Student: The target is a NUDIX hydrolase from a Gemmatimonadota bacterium, with this sequence: MSRRRNLSGTADARDGRNPRPSPRVERSAGGVVVRPLGGSWHALLIRDPYGKWSLPKGHIEGGESLREAALREVEEETGIRPEVVGPKIDTVDWTFRKDDETVHKFCTFFLMRSRNGEPVPQTEEGITACTWLPMPDAASRVAYADTRNVVLRAGDKIAEAGW

The starting minibinder is: MSEEERERLRLYYGAFAVMLNALSDEDESEALEEFAEAMARGEDPLDFLIKLAERYPDNPALRRAFDDFLREYRRRQ

Predicted starting complex, target first:
């Protein structure tokens, strides 16, 4: 139970005398990796062990910037070494439960350009497939709405820049 | 935790995500780290968001994000 502070308010009464544990916060970064194929831009998607398609991403390690973490995770999961282009696309967040614990995750995505190299799904990272899809198809294929919005925004940035 | 508490936390964390999008990559990285530490030690998320908004007084997008959160927060009280 929280009370409004410095905002005028109603006292909120309840419930558990000890402070409740705050949700665990996780921080991640990843990328929309794009490559021109067959006359259009394609985004790189990965598939997890449960068959869900998403963007390459993972936890930030000590001492890394968000860009460094995003680049490292793309390479670790797919073998691709792209270039980050411009500022971040978006930071998205999720809440989920794990072992009776609430976890709140933040993930920052960058637009990345790849020119060559064949992606290889890194199974030791839990990646079961990699594929290139045209941007609209990639947006349709990803499992989560927030991730879909990131792919759509990446497409908008490409169009605005005249790529 | 109760469903009401989950909804309240979602409001705070959603507001924080919007505020993060108003920051540079470097400022975002610092704010995320500080937020994770503050939550781990049990700091009130509202207090954290207030301090974050005060830290960047000349950032209009951040001010808008925080003001939108405050309107929703007050409406739920």
């Amino acid at each position: 139970m929280s009370r409004r502070r410095n905002l005028s308010g109603t006292a909120d009464a309840r419930d558990g005398r000890n402070p409740r544990p705050s949700p665990r916060v996780e921080r991640s970064a990843g990328g929309v990796v794009v490559r021109p194929l067959g006359g259009s831009w394609h985004a790189l998607l990965i598939r997890d062990p449960y068959g869900k398609w998403s963007l390459p991403k993972g936890h930030i390690e000590g001492g890394e910037s968000l860009r460094e973490a995003a680049l490292r995770e793309v390479e670790e999961e797919t073998g691709i070494r792209p270039e980050v282009v411009g500022p971040k696309i978006d930071t998205v967040d999720w809440t989920f439960r794990k072992d009776d614990e609430t976890v709140h995750k933040f993930c920052t995505f960058f637009l990345m350009r790849s020119r060559n190299g064949e992606p290889v799904p890194q199974t030791e990272e839990g990646i079961t497939a990699c594929t290139w899809l045209p941007m609209p198809d990639a947006a349709s294929r990803v499992a989560y709405a927030d991730t879909r919005n990131v792919v759509l925004r990446a497409g908008d940035k490409i169009a605005e820049a005249g790529w | 935790m109760s469903e009401e508490e989950r909804e309240r936390l979602r409001l705070y964390y959603g507001a924080f995500a919007v505020m993060l999008n108003a920051l540079s990559d470097e400022d975002e990285s610092e704010a995320l780290e500080e937020f994770a530490e503050a939550m781990a030690r049990g700091e009130d998320p509202l207090d954290f968001l207030i301090k974050l908004a005060e830290r960047y007084p000349d950032n209009p997008a951040l001010r808008r994000a925080f003001d939108d959160f405050l309107r929703e927060y007050r409406r739920r009280q």

Tutor: All the structures and outcomes here are computed predictions, with no experimental check.

Student: What happens to the binder with L32->M and G42->A?

Tutor: This mutant is predicted to bind more weakly. In the parent sequence, L32 on helix 2 rests against the target's R27 and F106, while loop residue G42 only grazes target S22. The mutant cannot be placed reliably. Flexible methionine may fit less snugly than leucine, or the loop may need glycine's freedom.

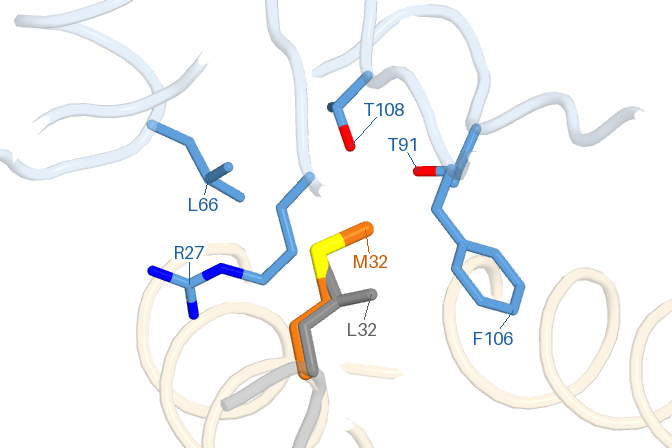
L32->M near target R27 and F106, with the old side chain gray, the new one orange and target residues blue. In every panel, a dashed line is a polar contact in that particular model; the text follows the consensus of the predictions, so the two can differ.

Student: What about R6->L with S29->Q?

Tutor: The modelled interface improves greatly. On helix 2, S29 merely touches the target's L66, whereas the longer glutamine hydrogen-bonds to the backbone of E64 and L66 and lies against S65. On helix 1, R6 has no steady contact, and leucine brushes target T95, R97 and T102. The binder shifts, and its D25 gains a salt bridge to target K88. Glutamine's reach and the removal of a positive charge near R97 may both help. This becomes the parent sequence.

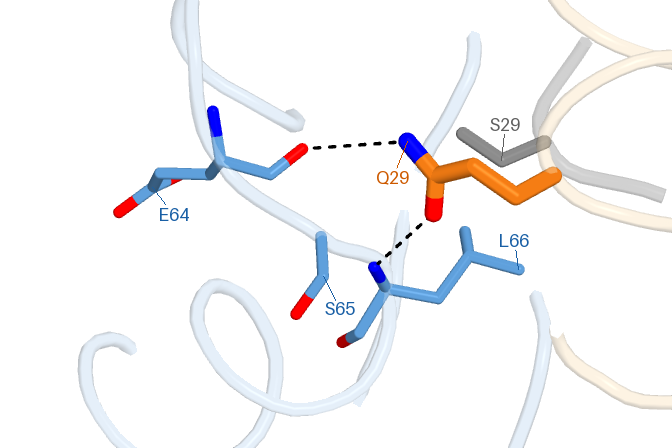
S29->Q beside target E64, S65 and L66.

Student: And E4->M, Y13->K and L20->A?

Tutor: They are expected to reduce affinity sharply. All lie on helix 1, where E4 has no steady contact, Y13 covers the target's P23 and H104, and L20 meets target F106. No dependable bound arrangement emerges. Trading a ring for a charge and shortening the leucine probably both cost nonpolar contact.

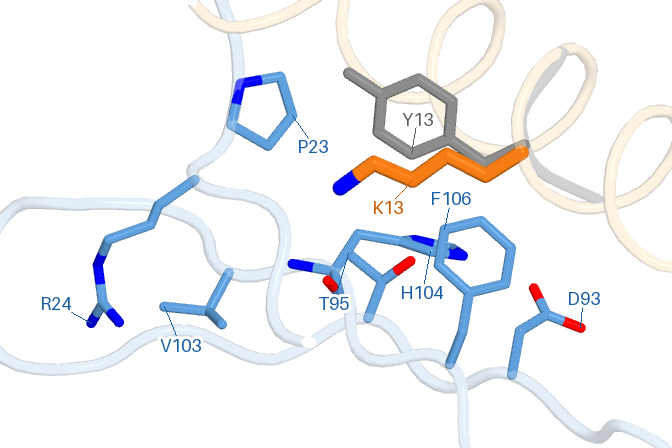
Y13->K laid onto the earlier design's pose, near target P23, H104 and F106.

Student: How do R10->I and A15->G fare?

Tutor: The pair is predicted to be neutral. Although the binder shifts, isoleucine touches the target's T95 just as arginine does, and neither residue at position 15 makes steady contact. That suggests the T95 contact needs no charge. The parent sequence stays.

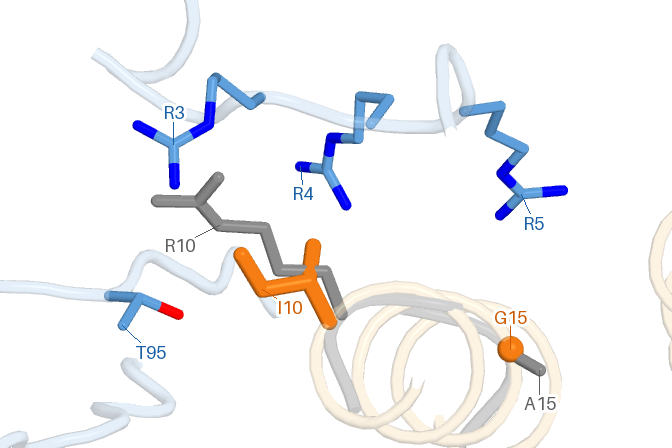
R10->I and A15->G, with target R4 and T95, the old binder laid onto the new pose.

Student: Suppose we take L20->W, L23->A and F35->Y.

Tutor: That mutant is predicted to bind far more weakly. Binder L20 and loop residue L23 hydrogen-bond through their backbones to the target's K88, and F35 on helix 2 lies against target V25 and F106. The mutant's position is too uncertain to read contacts from. Tryptophan may crowd the site, tyrosine may bury a hydroxyl, or alanine may loosen the loop.

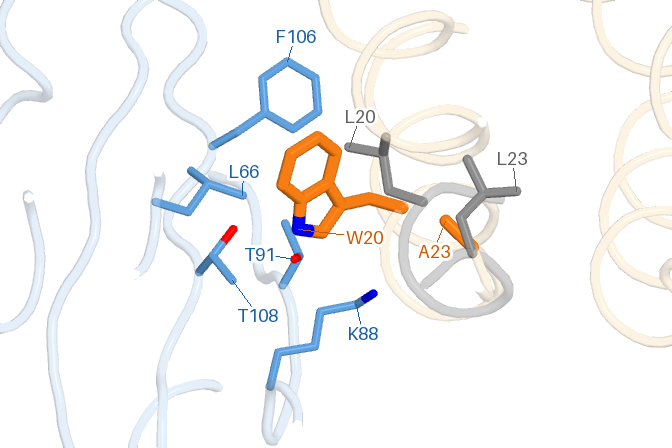
L20->W and L23->A laid onto the earlier design's pose, near target K88 and F106.

Student: What do S2->T, R10->I and Y12->I do?

Tutor: They are expected to enhance affinity substantially, and all are carried forward. The contacts don't explain why. Positions 2 and 12 have no steady partner before or after, I10 keeps the contact with target T95, and binder A36 loses target V25 as the pose shifts. R10->I also appears in the neutral pair, so we cannot credit it alone.

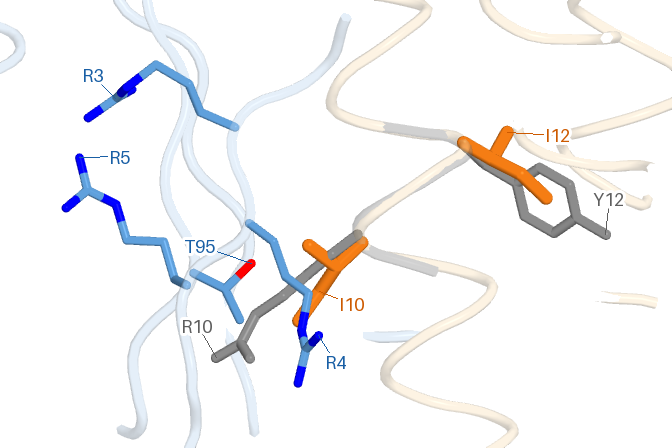
R10->I and Y12->I, with target R4 and T95, the old binder laid onto the new pose.

Student: How about E33->K and F35->I on helix 2?

Tutor: The modelled interface deteriorates. Position 33 only skims the target's R27 with either charge, but the smaller I35 loses target F106 and hardly reaches V25. The binder moves, bringing its Y13 onto both residues, while its Q29 loses the hydrogen bond to target E64. Losing the phenyl ring is a plausible cause, though lysine near arginine could also hurt.

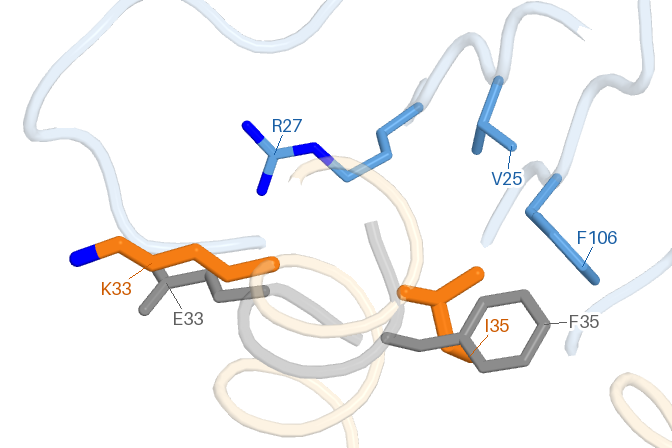
F35->I and E33->K near target V25, R27 and F106.

Student: What is the effect of M1->R, D25->R and F69->L?

Tutor: It is predicted to be strongly deleterious. In the parent sequence, M1 touches the target's P23, F69 on helix 4 has no steady contact, and D25 on helix 2 forms salt bridges with target R67 and K88. The mutant finds no convincing placement. Putting arginine between those positive groups is the likeliest problem, although that edit is not isolated.

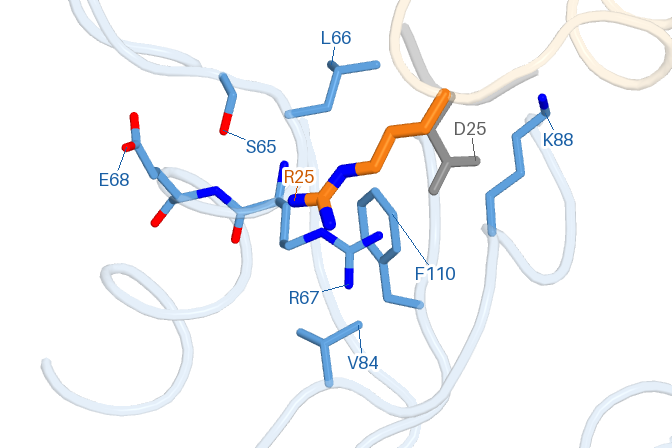
D25->R laid onto the earlier design's pose, near target R67 and K88.

Student: And I10->V, F16->P and E33->Y?

Tutor: Binding is predicted to be much weaker. Binder I10 ordinarily meets the target's T95, F16 meets F106, and E33 grazes R27, but the mutant's contacts cannot be assigned with confidence. I suspect the proline, which removes an aromatic ring and lacks the backbone NH needed within helix 1.

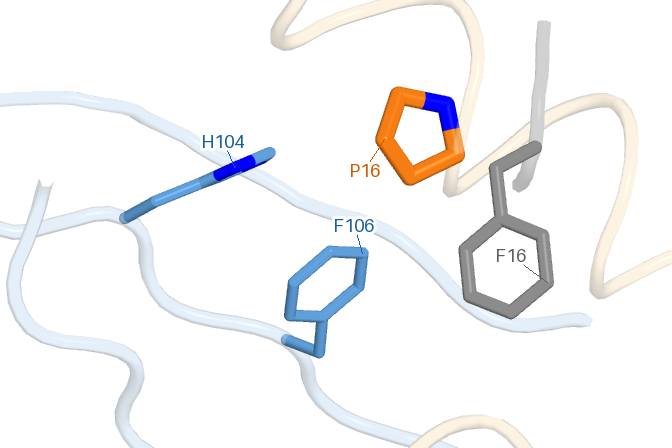
F16->P near target H104 and F106.

Student: What comes of G14->L with L23->W?

Tutor: The modelled interface deteriorates badly. L14 on helix 1 gains little over glycine, just brushing the target's R3 and D93. W23 loses the backbone hydrogen bond to target K88. In the shifted pose, binder N21 picks up a hydrogen bond to that lysine, but D25 loses its salt bridge there. The added bulk seems to disturb the network around K88.

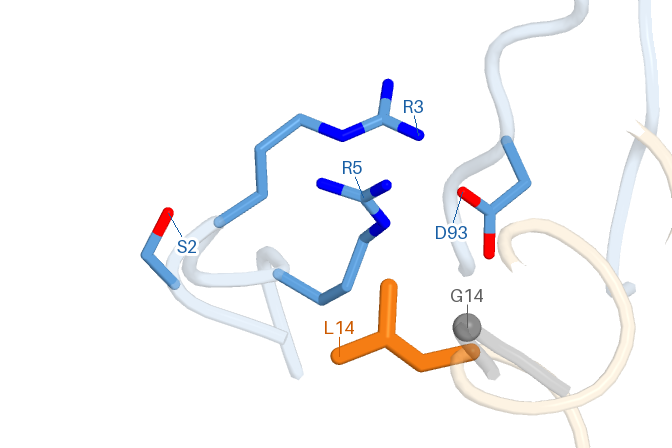
G14->L near target R3 and D93.

Student: What if the edits are M1->L, L11->V and E28->D?

Tutor: They are expected to reduce affinity. L1 gains a backbone hydrogen bond with the target's R20, and position 11 remains without steady contact. On helix 2, D28 keeps the salt bridge to target K88 and the hydrogen bond to T91, but loses T108 and L66. Binder Q29 also lets go of target E64. Aspartate has the same charge as glutamate but appears too short here.

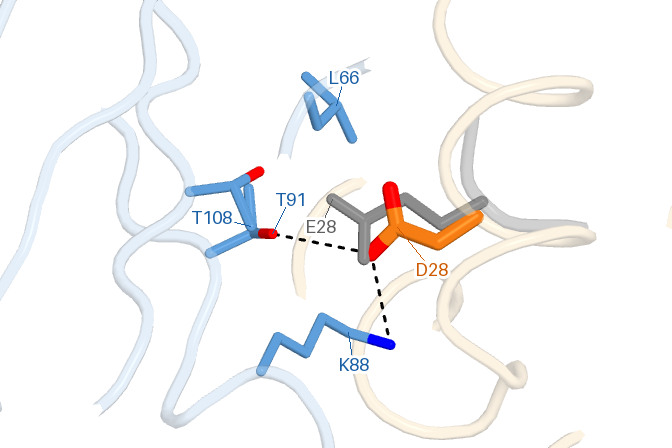
E28->D among target L66, K88, T91 and T108.

Student: How does a mutant with L9->I, Y13->I and R74->Y do?

Tutor: It is predicted to bind far more weakly. In the parent sequence, L9 lies against the target's S22 and P23, Y13 spans P23 and H104, and R74 on helix 4 has no steady partner. No trustworthy pose is found. Isoleucine branches close to the backbone and may poorly replace tyrosine's broad face.

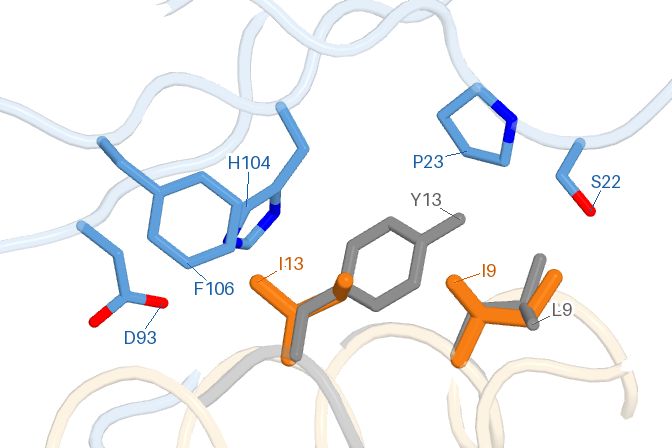
Y13->I and L9->I laid onto the earlier design's pose, near target S22, P23 and H104.

Student: And L9->I with Y13->L and Q29->E?

Tutor: This combination is predicted to be highly deleterious. I9 trades the target's S22 for H104, and L13 leaves P23 for F106. E29 keeps its hydrogen bond to target L66 but loses the one to E64, plausibly because a carboxylate cannot donate to a backbone carbonyl. The shift also brings binder R8 near the like-charged target R20, so several things may contribute.

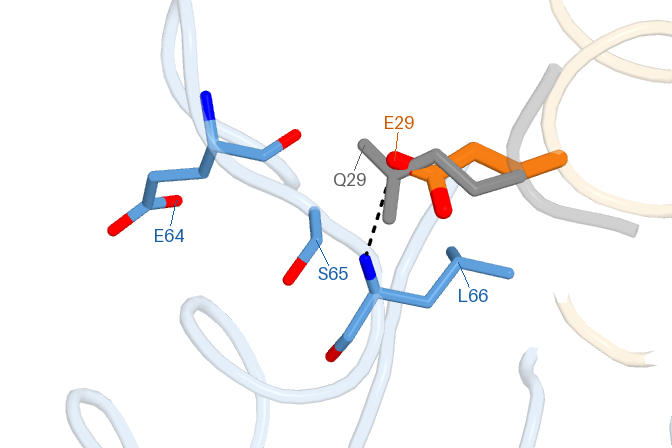
Q29->E beside target E64, S65 and L66.

Student: What about L6->Y and E7->W on helix 1?

Tutor: Affinity is expected to fall. Where L6 lightly touches the target's P23 and T102, tyrosine settles against T95 and R97, and binder E3 gains a salt bridge to that arginine. However, W7 loses the glutamate's contact with target R4. That loss or the shifted pose may outweigh the gains.

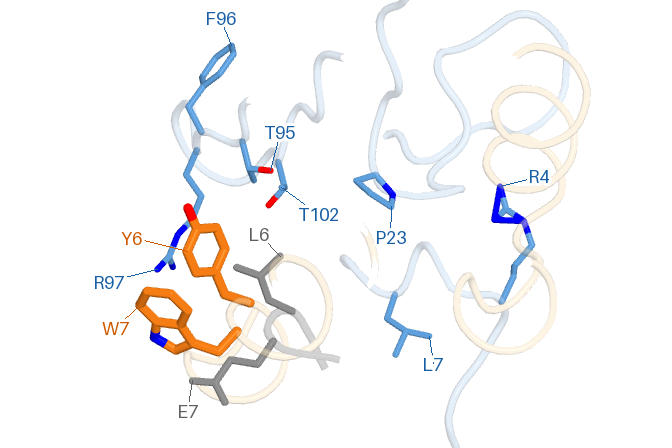
L6->Y and E7->W near target R4, T95 and R97.

Student: What happens with L9->R, V18->A and R55->K?

Tutor: The mutant is predicted to bind more weakly. R9 keeps the target's P23 but loses S22, while binder L32 gains target L66. Positions 18 on helix 1 and 55 on helix 3 have no steady target contact before or after, so any effect of theirs is probably on the binder's own fold.

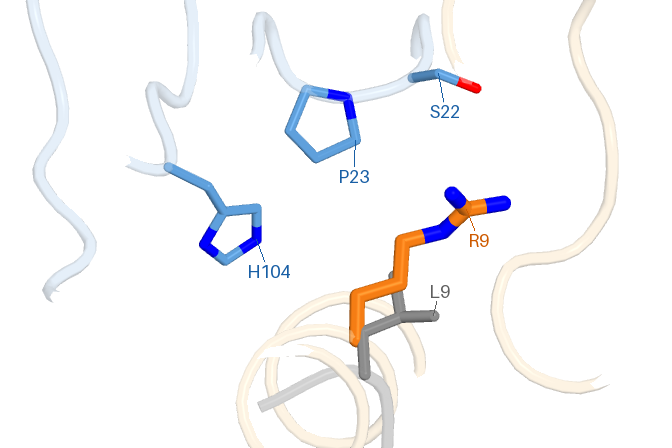
L9->R near target S22 and P23.

Student: And L9->R alongside R8->E and A15->G?

Tutor: The modelled interface improves, giving a new parent sequence. This time R9 hydrogen-bonds to the target's S22 while keeping P23, and the shift brings binder Y13 and A36 onto target V25. Neither E8 nor G15 makes steady contact, though an acid may suit the arginine-rich stretch of target nearby. Given the previous mutant, arginine's value at position 9 seems to depend on the accompanying edits.

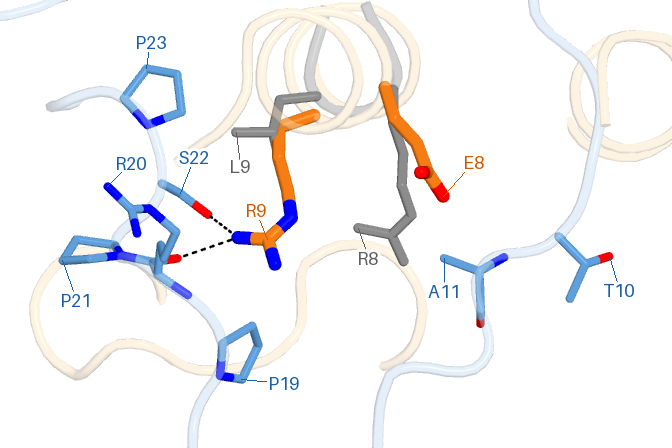
L9->R and R8->E near target R20, S22 and P23, the old binder laid onto the new pose.

Student: What do P45->S and Y73->R do?

Tutor: Predicted affinity is essentially unchanged, and the parent sequence stays. Position 45 on helix 3 has no steady contact either way. On helix 4, R73 gives up the tyrosine's contact with the target's L7, while binder E3 gains a salt bridge to target R20. The L7 contact therefore looks dispensable, or is compensated for.

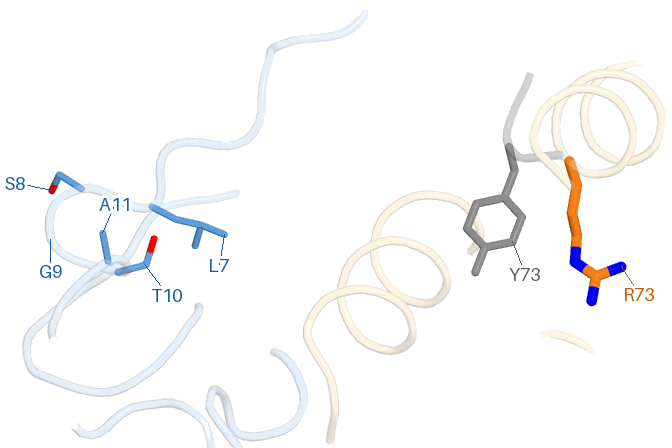
Y73->R near target L7.

Student: How about L6->R, E8->R and E28->L?

Tutor: They are expected to reduce affinity greatly. L28 still touches the target's K88 but cannot form the salt bridge or the hydrogen bonds to T91 and T108. R6 leaves target P23 and T102 and approaches the positive R97, while R8 has no steady partner. Binder R9 and Y13 also lose contacts as the pose shifts. Charge repulsion and the loss of the glutamate probably both matter.

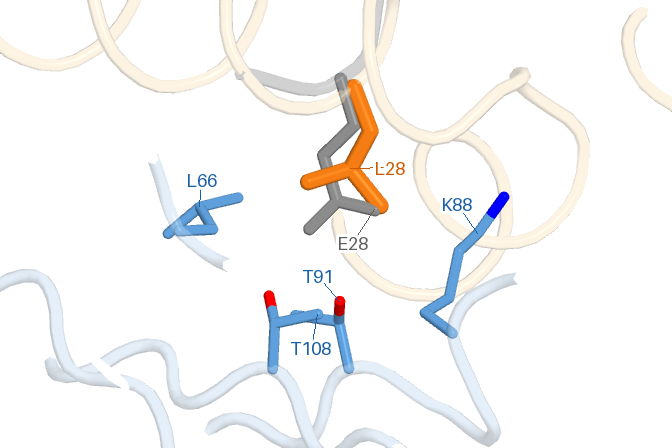
E28->L among target K88, T91 and T108.

Student: And Q29->V with E43->R?

Tutor: The modelled interface deteriorates markedly. Valine still touches the target's L66, but loses S65 and the hydrogen bond to L66's backbone. Binder D25 also loses its contact with target P87 and its hydrogen bond to K88's backbone. Loop position 43 has no steady contact with either side chain, which points toward the short, nonpolar valine without proving it responsible.

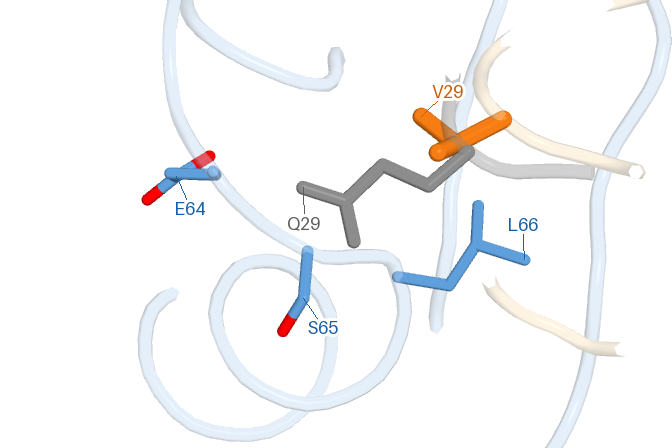
Q29->V beside target E64, S65 and L66.

Student: Which design comes out best overall?

Tutor: The one carrying S2->T, R6->L, R8->E, L9->R, R10->I, Y12->I, A15->G and S29->Q. It has a confidently modelled interface and is predicted to bind far more tightly than the start: MTEEELEERILIYGGFAVMLNALSDEDEQEALEEFAEAMARGEDPLDFLIKLAERYPDNPALRRAFDDFLREYRRRQ

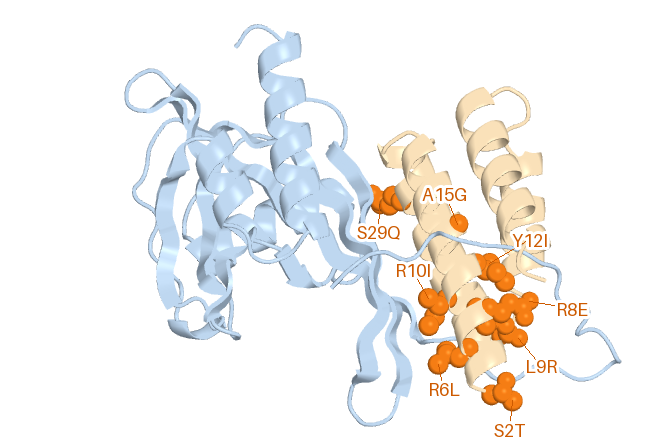
The final complex, with the target pale blue, the binder pale orange and side chains that differ from the start as orange spheres.

Student: So what does this target want from a binder?

Tutor: The predictions favor a nonpolar face on helices 1 and 2 with a polar network beside it. The binder's aromatic Y13, F16 and F35, together with A17, L20 and L32, gather around the target's F106, with Y13 also covering P23, V25 and H104.

On the polar side, they favor aspartate at binder position 25 for the target's R67 and K88, and glutamate at 28, long enough to reach K88, T91 and T108. Binder N21 hydrogen-bonds to target D90 and T91, and glutamine at 29 reaches the backbone of L66. At the start of helix 1, the best design uses leucine at 6 and an arginine at 9 that can bond to target S22.

Since the edits come in groups, each preference is an inference. The predictions argue against positive charge at binder positions 6 and 25, replacing the rings at 13 and 35, proline within helix 1, tryptophan at 20 or 23, and shorter or nonpolar side chains at 28 and 29.